Biochemist: The target is UvsY, with this sequence: MTLEELQEQVDKDLKINETELDLESLKTPQLHNKYLKHYNNFKLLLTRAESDYKILKRVKWEYYTGKASPKIYQEKPFNLKIMKSDIDKYLESDEELIKAKQKIDYLETIVNYLDRTLKTISSRDWQIRNSIEWRKFTSGAI

The starting binder is a nanobody: QVQLVESGGGLVQPGRSLRLSCAASGYDISGDFLAWYRQAPGKQRELVASIISELFPEYADSVKGRFTISRDNGKNTVYLQMNSLKPEDTAVYYCNVWLLDYWGQGTQVTVSS

Modelled complex:
């Protein structure tokens, strides 16, 4: 599921039918559970992506410091002797590490969006209650 | 949409070789763990080989020394070179992008005389 697909689902699900407020109030637990499941799934993916990044960073650090196996240098030579203070420059410019970090950032964006969406869904009952009180007030029913 | 397409399977005699390919589209595989799994009839899917970057492969003990996983990030493709094939290597082979938990359709490899 992409961020765009998730946003489209949220756009549809956050609509409140003003003519059926009693039925809309019953939907809140189901909507909350739906998006809580998405949140948990993407949180697990983010945790996996963070773990994968750490492993990739270690193997790249071994490569840039000359500590990888001779087979690896035979396939992709790296003959520079890097000072300790400069190793981070090579890690930060490594294309595979950059791509792995971008995937973490994408997943973080999805997790943050879902967290905010869950808060909006949790406030839905308050919004529905206020609509009902407004209708009572305007109709004279107290 | 993300698609993974495996190819290169077939029927071969014991001791022969096959090269499997898995092409990804709609997703940049750079920076991901890539893997080959296999599933024989009536058995659970098992890991065959994985690769963290273009250079860092790992293998199941049953295939170590015979199989070689590789990846080409520029072609967005992962490969499995299978040498010295045995009847016990008969299975459907699947490639996997581990971050997405996405699987291709699989390609059948059959090793028999």
């Amino acid at each position: 599921m992409t961020l765009e697909e998730l946003q489209e689902q949220v756009d549809k699900d956050l609509k409140i039918n003003e003519t059926e407020l009693d039925l809309e109030s019953l939907k809140t637990p189901q909507l909350h559970n739906k998006y809580l499941k998405h949140y948990n799934n993407f949180k697990l993916l983010l945790t996996r992506a963070e773990s994968d990044y750490k492993i990739l960073k270690r193997v790249k650090w071994e490569y840039y410091t000359g500590k990888a196996s001779p087979k690896i240098y035979q396939e992709k030579p790296f003959n520079l002797k890097i000072m300790k203070s400069d190793i981070d420059k090579y890690l930060e410019s490594d294309e595979e590490l950059i791509k792995a970090k971008q995937k973490i950032d994408y997943l973080e964006t999805i997790v943050n969006y879902l967290d905010r969406t869950l808060k909006t869904i949790s406030s839905r009952d308050w919004q529905i209650r206020n609509s009902i009180e407004w209708r009572k007030f305007t109709s004279g029913a107290i | 949409q993300v698609q993974l397409v495996e190819s290169g399977g077939g029927l071969v005699q014991p001791g022969r070789s096959l090269r499997l390919s898995c092409a990804a589209s709609g997703y940049d595989i750079s920076g991901d763990f890539l893997a080959w799994y296999r599933q024989a009839p009536g058995k659970q899917r098992e890991l065959v080989a994985s690769i963290i970057s273009e250079l860092f492969p790992e293998y199941a003990d049953s295939v170590k020394g015979r199989f070689t996983i590789s990846r080409d990030n520029g072609k967005n493709t992962v490969y499995l070179q299978m040498n010295s094939l045995k009847p016990e290597d008969t299975a459907v082979y699947y490639c996997n992008v581990w971050l997405l938990d996405y699987w291709g359709q699989g390609t059948q490899v059959t090793v028999s005389s």

Where do they meet?

Structural biologist: On a largely helical surface. Numbering each chain sequentially, without an antibody scheme, the binder's CDR1 loop meets target Lys99 and Lys103, CDR2 covers a hydrophobic patch including Ile55, Val59 and Ile72, and CDR3 reaches Arg48, Ala49 and Asp52. All structures and binding effects here are computed and would need testing at the bench.

Biochemist: Each variant is compared with the incumbent, the best design so far. What does proline in place of Phe56 do in CDR2?

Structural biologist: It ranks lower than the starting design. Phe56 rests against target Val59 and Ile72, whereas the variant cannot be placed reliably. Proline may distort the backbone, but there are no new contacts to judge by.

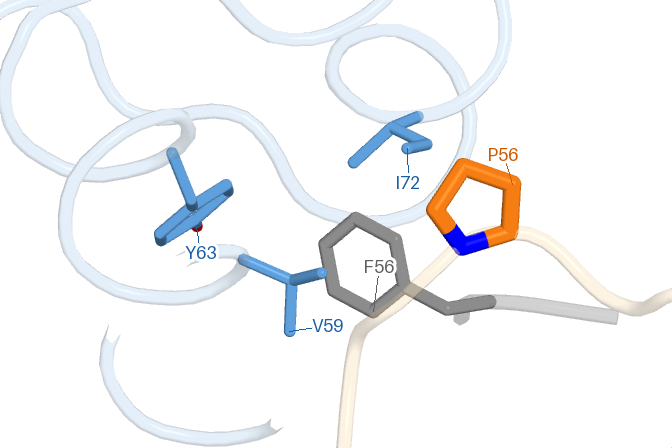
Proline in place of Phe56, overlaid on the earlier pose, with the old side chain gray, the new one orange, and target Val59, Tyr63 and Ile72 blue. Dashes in these pictures mark polar contacts in a single prediction; a bond that most other predictions lack is treated as absent in the text.

Biochemist: And proline in place of Gly31, in CDR1?

Structural biologist: The predicted effect is negative. Gly31 only grazes target Leu56, Glu96 and Ala100, and with proline no dependable binding arrangement emerges. The loop may need glycine's small size or backbone freedom.

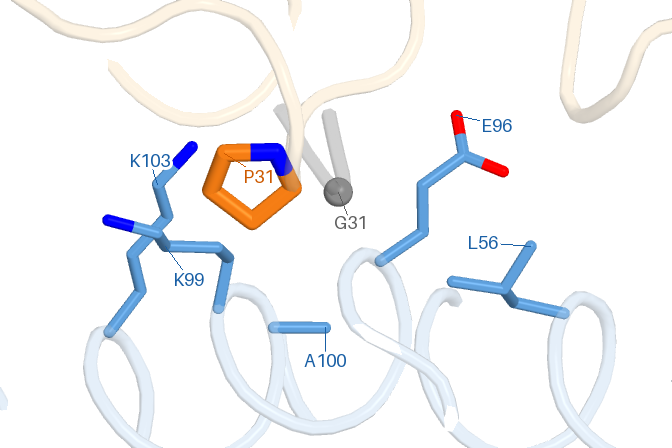
Proline in place of Gly31, overlaid on the earlier pose near target Leu56, Glu96 and Ala100.

Biochemist: What about arginine in place of Trp98, in CDR3?

Structural biologist: That ranks higher and becomes the incumbent. Like tryptophan, arginine lies against target Asp52 and makes a backbone hydrogen bond to target Arg48. It adds a salt bridge to Asp52 and leans on Arg48, despite their like charges. Binder Asp101 also gains a salt bridge to Arg48, and binder Leu100 reaches target Leu107. These gains plausibly outweigh contacts lost by binder Asp32 and Glu54.

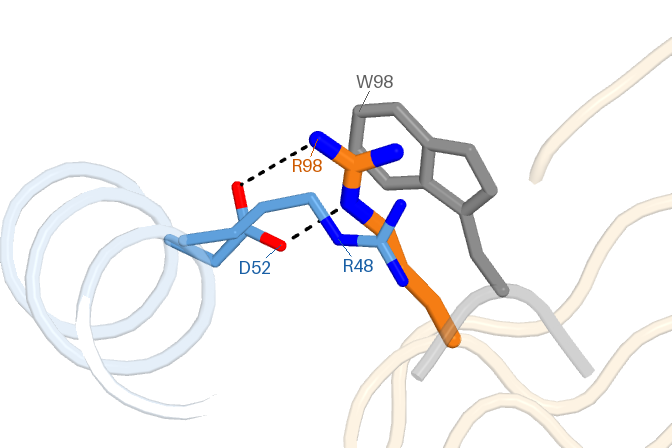
Arginine in place of Trp98, beside target Arg48 and Asp52.

Biochemist: Next door, how does arginine in place of Leu99 fare?

Structural biologist: It ranks lower. Leu99 nestles against target Ala49, Ala100 and Lys103, while the variant has no trustworthy placement. A positive charge probably suits neither the nonpolar alanines nor the lysine.

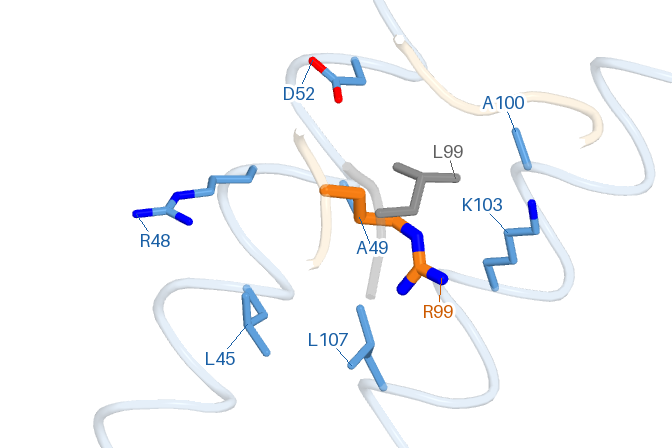
Arginine in place of Leu99, among target Ala49, Ala100 and Lys103.

Biochemist: What happens with alanine in place of Ser30, in CDR1?

Structural biologist: The ranking is essentially unchanged, so serine stays. Both residues touch target Lys99 and hydrogen-bond to target Lys103 through the backbone, which suggests the serine hydroxyl is dispensable.

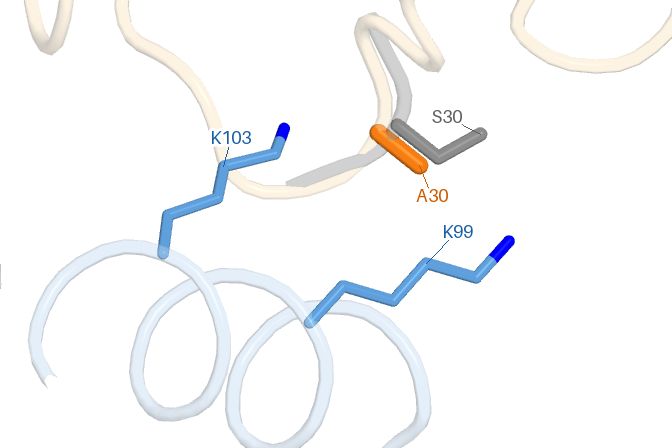
Alanine in place of Ser30, with target Lys99 and Lys103.

Biochemist: And tyrosine in place of Phe33, in the same loop?

Structural biologist: The predicted effect is about neutral, and phenylalanine is kept. The ring still meets target Asp52 but leaves Leu56. Elsewhere, binder Leu99 gains a backbone hydrogen bond to target Arg48 while binder Arg98 loses packing, among other shifts that may cancel out.

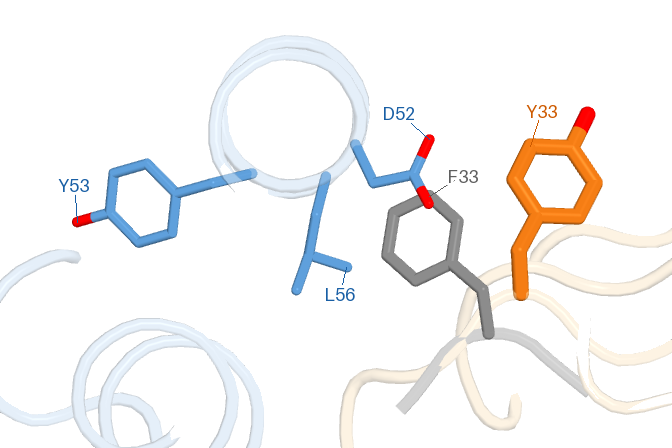
Tyrosine in place of Phe33, near target Asp52, Tyr53 and Leu56.

Biochemist: How about tyrosine in place of Phe56, in CDR2?

Structural biologist: The predicted effect is positive, so Tyr56 joins Arg98 in the incumbent. Phe56 by now contacts only target Val59, whereas tyrosine spans Val59 and Ile72, although binder Ile52 loses touch with target Leu56. The broader contact might help, but this comparison does not establish it as the cause.

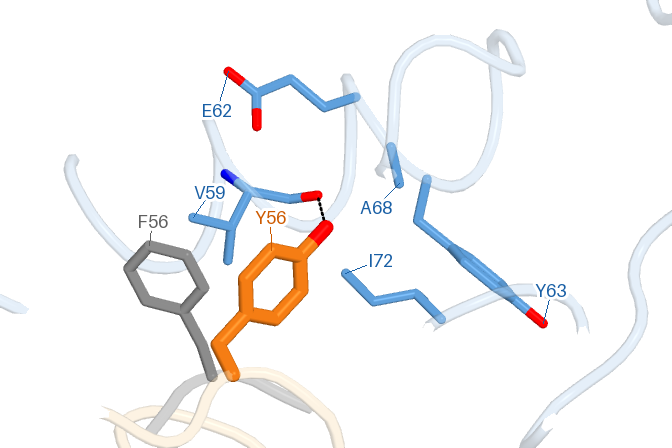
Tyrosine in place of Phe56, near target Val59, Tyr63 and Ile72.

Biochemist: What does tyrosine in place of Leu99 do in CDR3?

Structural biologist: This variant ranks lower. Tyrosine keeps leucine's contacts with target Ala49 and Lys103, reaches Leu107 and hydrogen-bonds to Asp52. However, binder Arg98 stops packing against Asp52, so the ring may gain its contacts at a neighbour's expense.

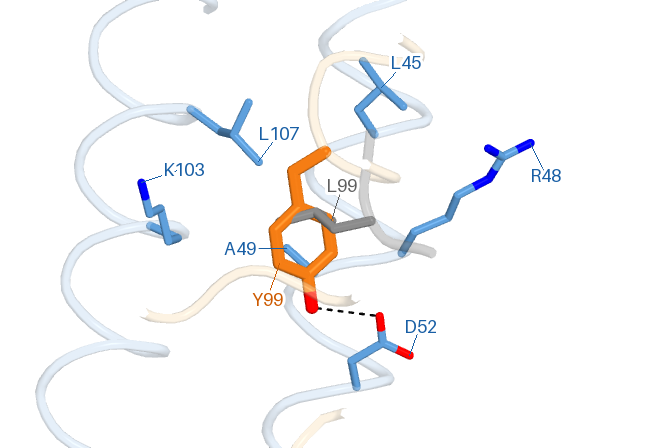
Tyrosine in place of Leu99, with target Ala49, Asp52, Lys103 and Leu107.

Biochemist: And arginine in place of Leu99, now with Tyr56 present?

Structural biologist: The predicted effect is strongly negative. Arginine sits against target Ala49 and Lys103 as leucine does, but brings its positive charge close to the lysine's. Binder Arg98 also loses its packing against target Arg48. Charge repulsion is a likely contributor.

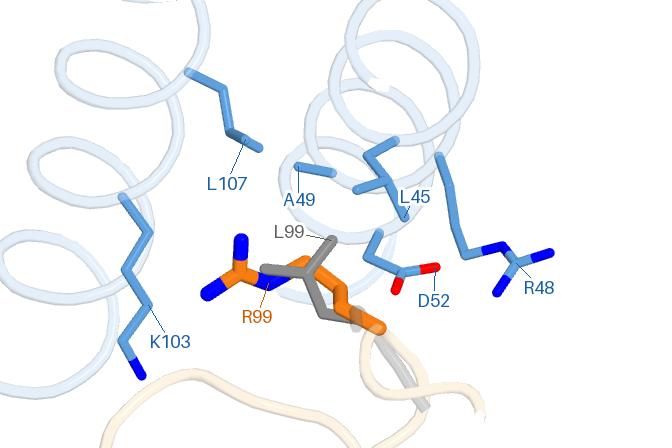
Arginine in place of Leu99, near target Arg48, Ala49 and Lys103.

Biochemist: What about glutamate in place of Asp32, in CDR1?

Structural biologist: It ranks lower. Either acid lies against target Lys103 and forms a salt bridge with it. Binder Tyr27 loses its contact with that lysine, while binder Ile52 regains target Leu56. Perhaps the extra methylene unsettles the fit around the lysine, even with the charge conserved.

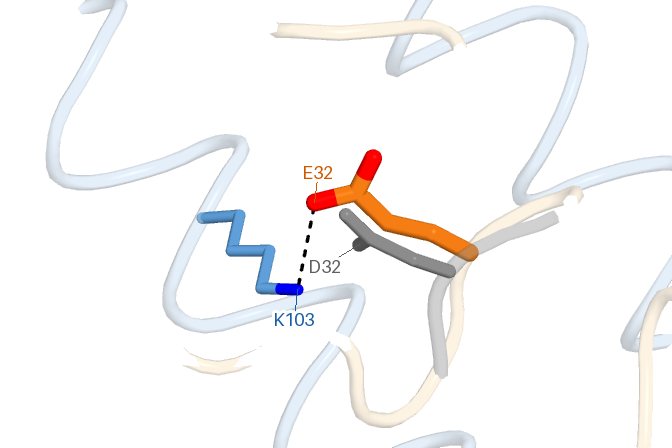
Glutamate in place of Asp32, beside target Lys103.

Biochemist: How does asparagine in place of Tyr56 fare in CDR2?

Structural biologist: It ranks higher, giving an incumbent with Asn56 and Arg98. Asparagine only brushes target Val59 and Ile72, where tyrosine packs, and binder Leu55 loses contact with target Lys76. The contacts do not explain the gain, though an aromatic ring is evidently unnecessary here.

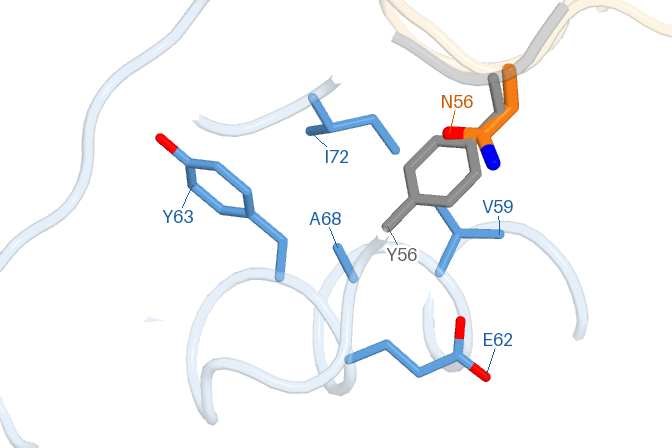
Asparagine in place of Tyr56, near target Val59, Tyr63 and Ile72.

Biochemist: And lysine in place of the adjacent Leu55?

Structural biologist: That ranks far lower. Leucine lies against target Ile72 and Glu75; lysine forms a salt bridge with Glu75 but gives up Ile72. Binder Phe33 and Leu99 also lose some packing. An ion pair competing with water may be poor compensation for hydrophobic contact.

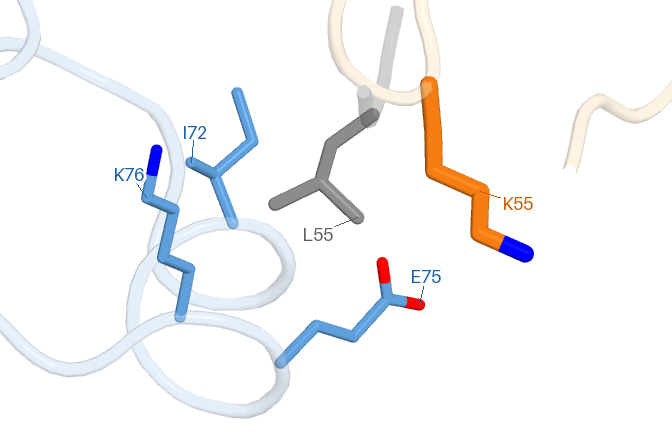
Lysine in place of Leu55, with target Ile72, Glu75 and Lys76.

Biochemist: What happens with phenylalanine in place of Leu99, in CDR3?

Structural biologist: A large negative effect is predicted. In this incumbent, leucine fits among target Ala49, Asp52, Ala100 and Lys103. Phenylalanine reaches Leu107 but loses Asp52 and Ala100. Hydrophobicity alone seems insufficient, and the site probably prefers leucine's branched shape to a flat ring.

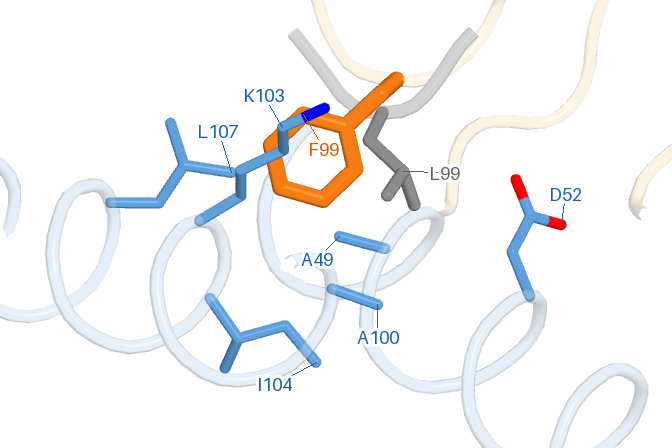
Phenylalanine in place of Leu99, among target Ala49, Asp52, Ala100, Lys103 and Leu107.

Biochemist: How about lysine in place of Gly31, in CDR1?

Structural biologist: It ranks much lower. Glycine sits just at the surface of target Leu56, Glu96 and Ala100, and the lysine variant finds no convincing position on the target. As with proline, lack of room or lost flexibility could be responsible.

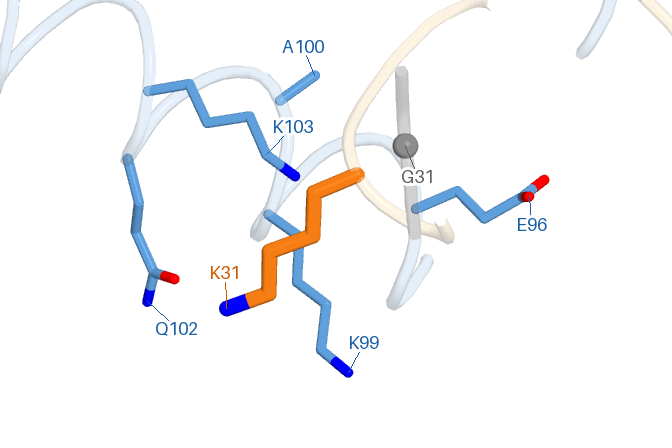
Lysine in place of Gly31, overlaid on the earlier pose near target Glu96, Lys99, Ala100 and Lys103.

Biochemist: And isoleucine in place of Ser30, beside it?

Structural biologist: The predicted effect is sharply negative. Isoleucine preserves the contact with target Lys99 and the backbone bond to Lys103, and also presses against Glu95 and Glu96. Packing shifts elsewhere, with binder Phe33 losing target Leu56. Since alanine is tolerated, the trouble may be nonpolar bulk beside those acidic groups.

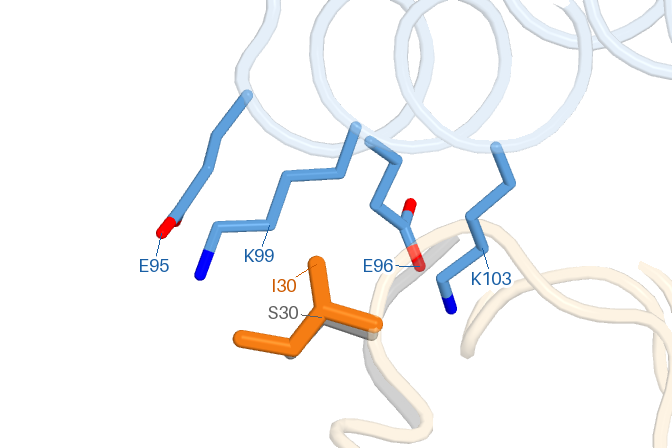
Isoleucine in place of Ser30, with target Glu95, Glu96, Lys99 and Lys103.

Biochemist: What does tryptophan in place of Tyr102 do in CDR3?

Structural biologist: The variant ranks far lower. Tyrosine only skims target Met1, Thr2 and Tyr106, and tryptophan makes no persistent contact. Binder Arg98 and Leu99 both lose packing against target Asp52, so the cost may be indirect, through the shape of the loop.

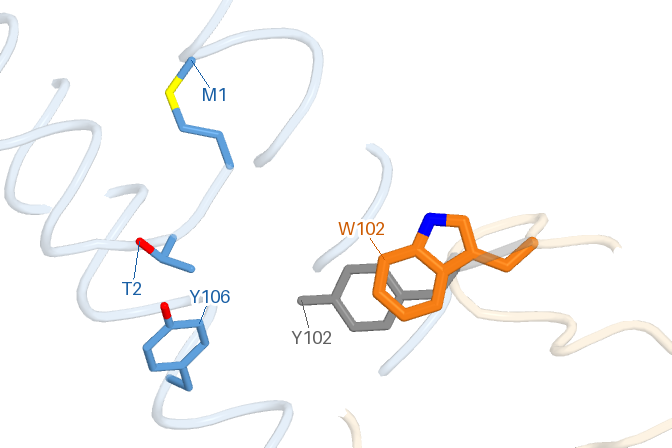
Tryptophan in place of Tyr102, with target Met1, Thr2 and Tyr106.

Biochemist: And methionine in place of Leu100, in the same loop?

Structural biologist: Its predicted effect is negative. Methionine retains leucine's contacts with target Tyr106 and Leu107 and adds Lys103, so the contacts offer no clear explanation. Ordering a more flexible side chain may carry a cost.

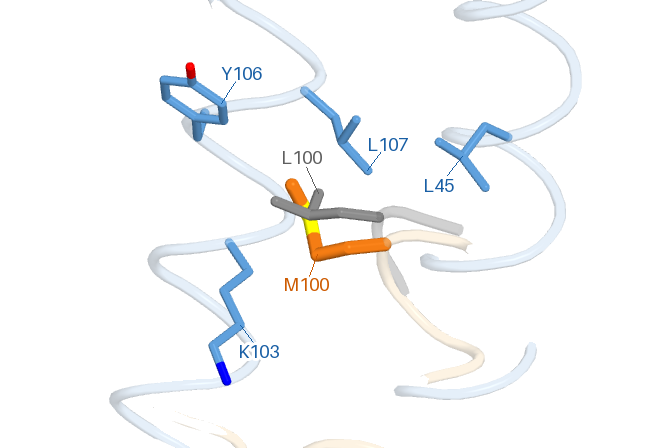
Methionine in place of Leu100, near target Lys103, Tyr106 and Leu107.

Biochemist: Which design is best overall?

Structural biologist: The one with arginine in place of Trp98 and asparagine in place of Phe56, reached by way of tyrosine. It ranks far higher than the start, and its interface is predicted with confidence. Its sequence is: QVQLVESGGGLVQPGRSLRLSCAASGYDISGDFLAWYRQAPGKQRELVASIISELNPEYADSVKGRFTISRDNGKNTVYLQMNSLKPEDTAVYYCNVRLLDYWGQGTQVTVSS

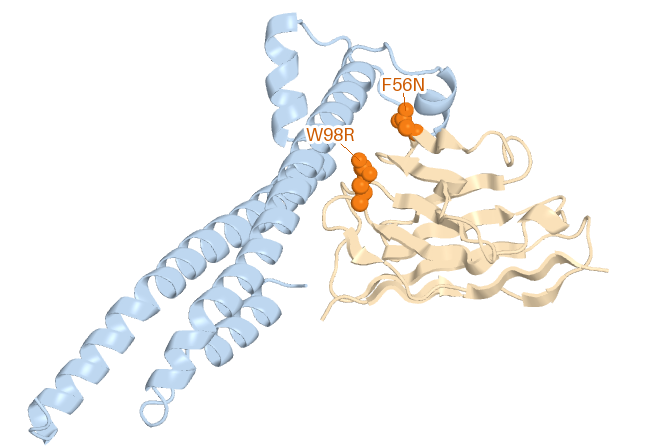
The final complex, with the target pale blue, the binder pale orange, and binder Asn56 and Arg98 as orange spheres.

Biochemist: So what does this target want from a binder?

Structural biologist: In CDR3, the predictions favor paired charges flanking aliphatic side chains. Binder Arg98 pairs with target Asp52, and binder Asp101 with target Arg48. Between them, Leu99 fits against target Ala49, Asp52, Ala100 and Lys103, while Leu100 covers target Tyr106 and Leu107.

In CDR1, they favor a small residue at 30, glycine at 31 and aspartate over glutamate at 32. The backbone at binder Asp28 and Ser30 holds target Lys103, Asp28 pairs with target Lys99, and either phenylalanine or tyrosine serves at 33. In CDR2, they favor leucine at 55 against target Ile72, and asparagine over the aromatic residues at 56, for reasons that remain unclear.

They argue against proline at binder positions 31 and 56, lysine at 31 and 55, isoleucine at 30, arginine or aromatic rings at 99, methionine at 100 and tryptophan at 102. Several of those edits add contacts and still rank lower, so a new contact is best judged together with what it displaces.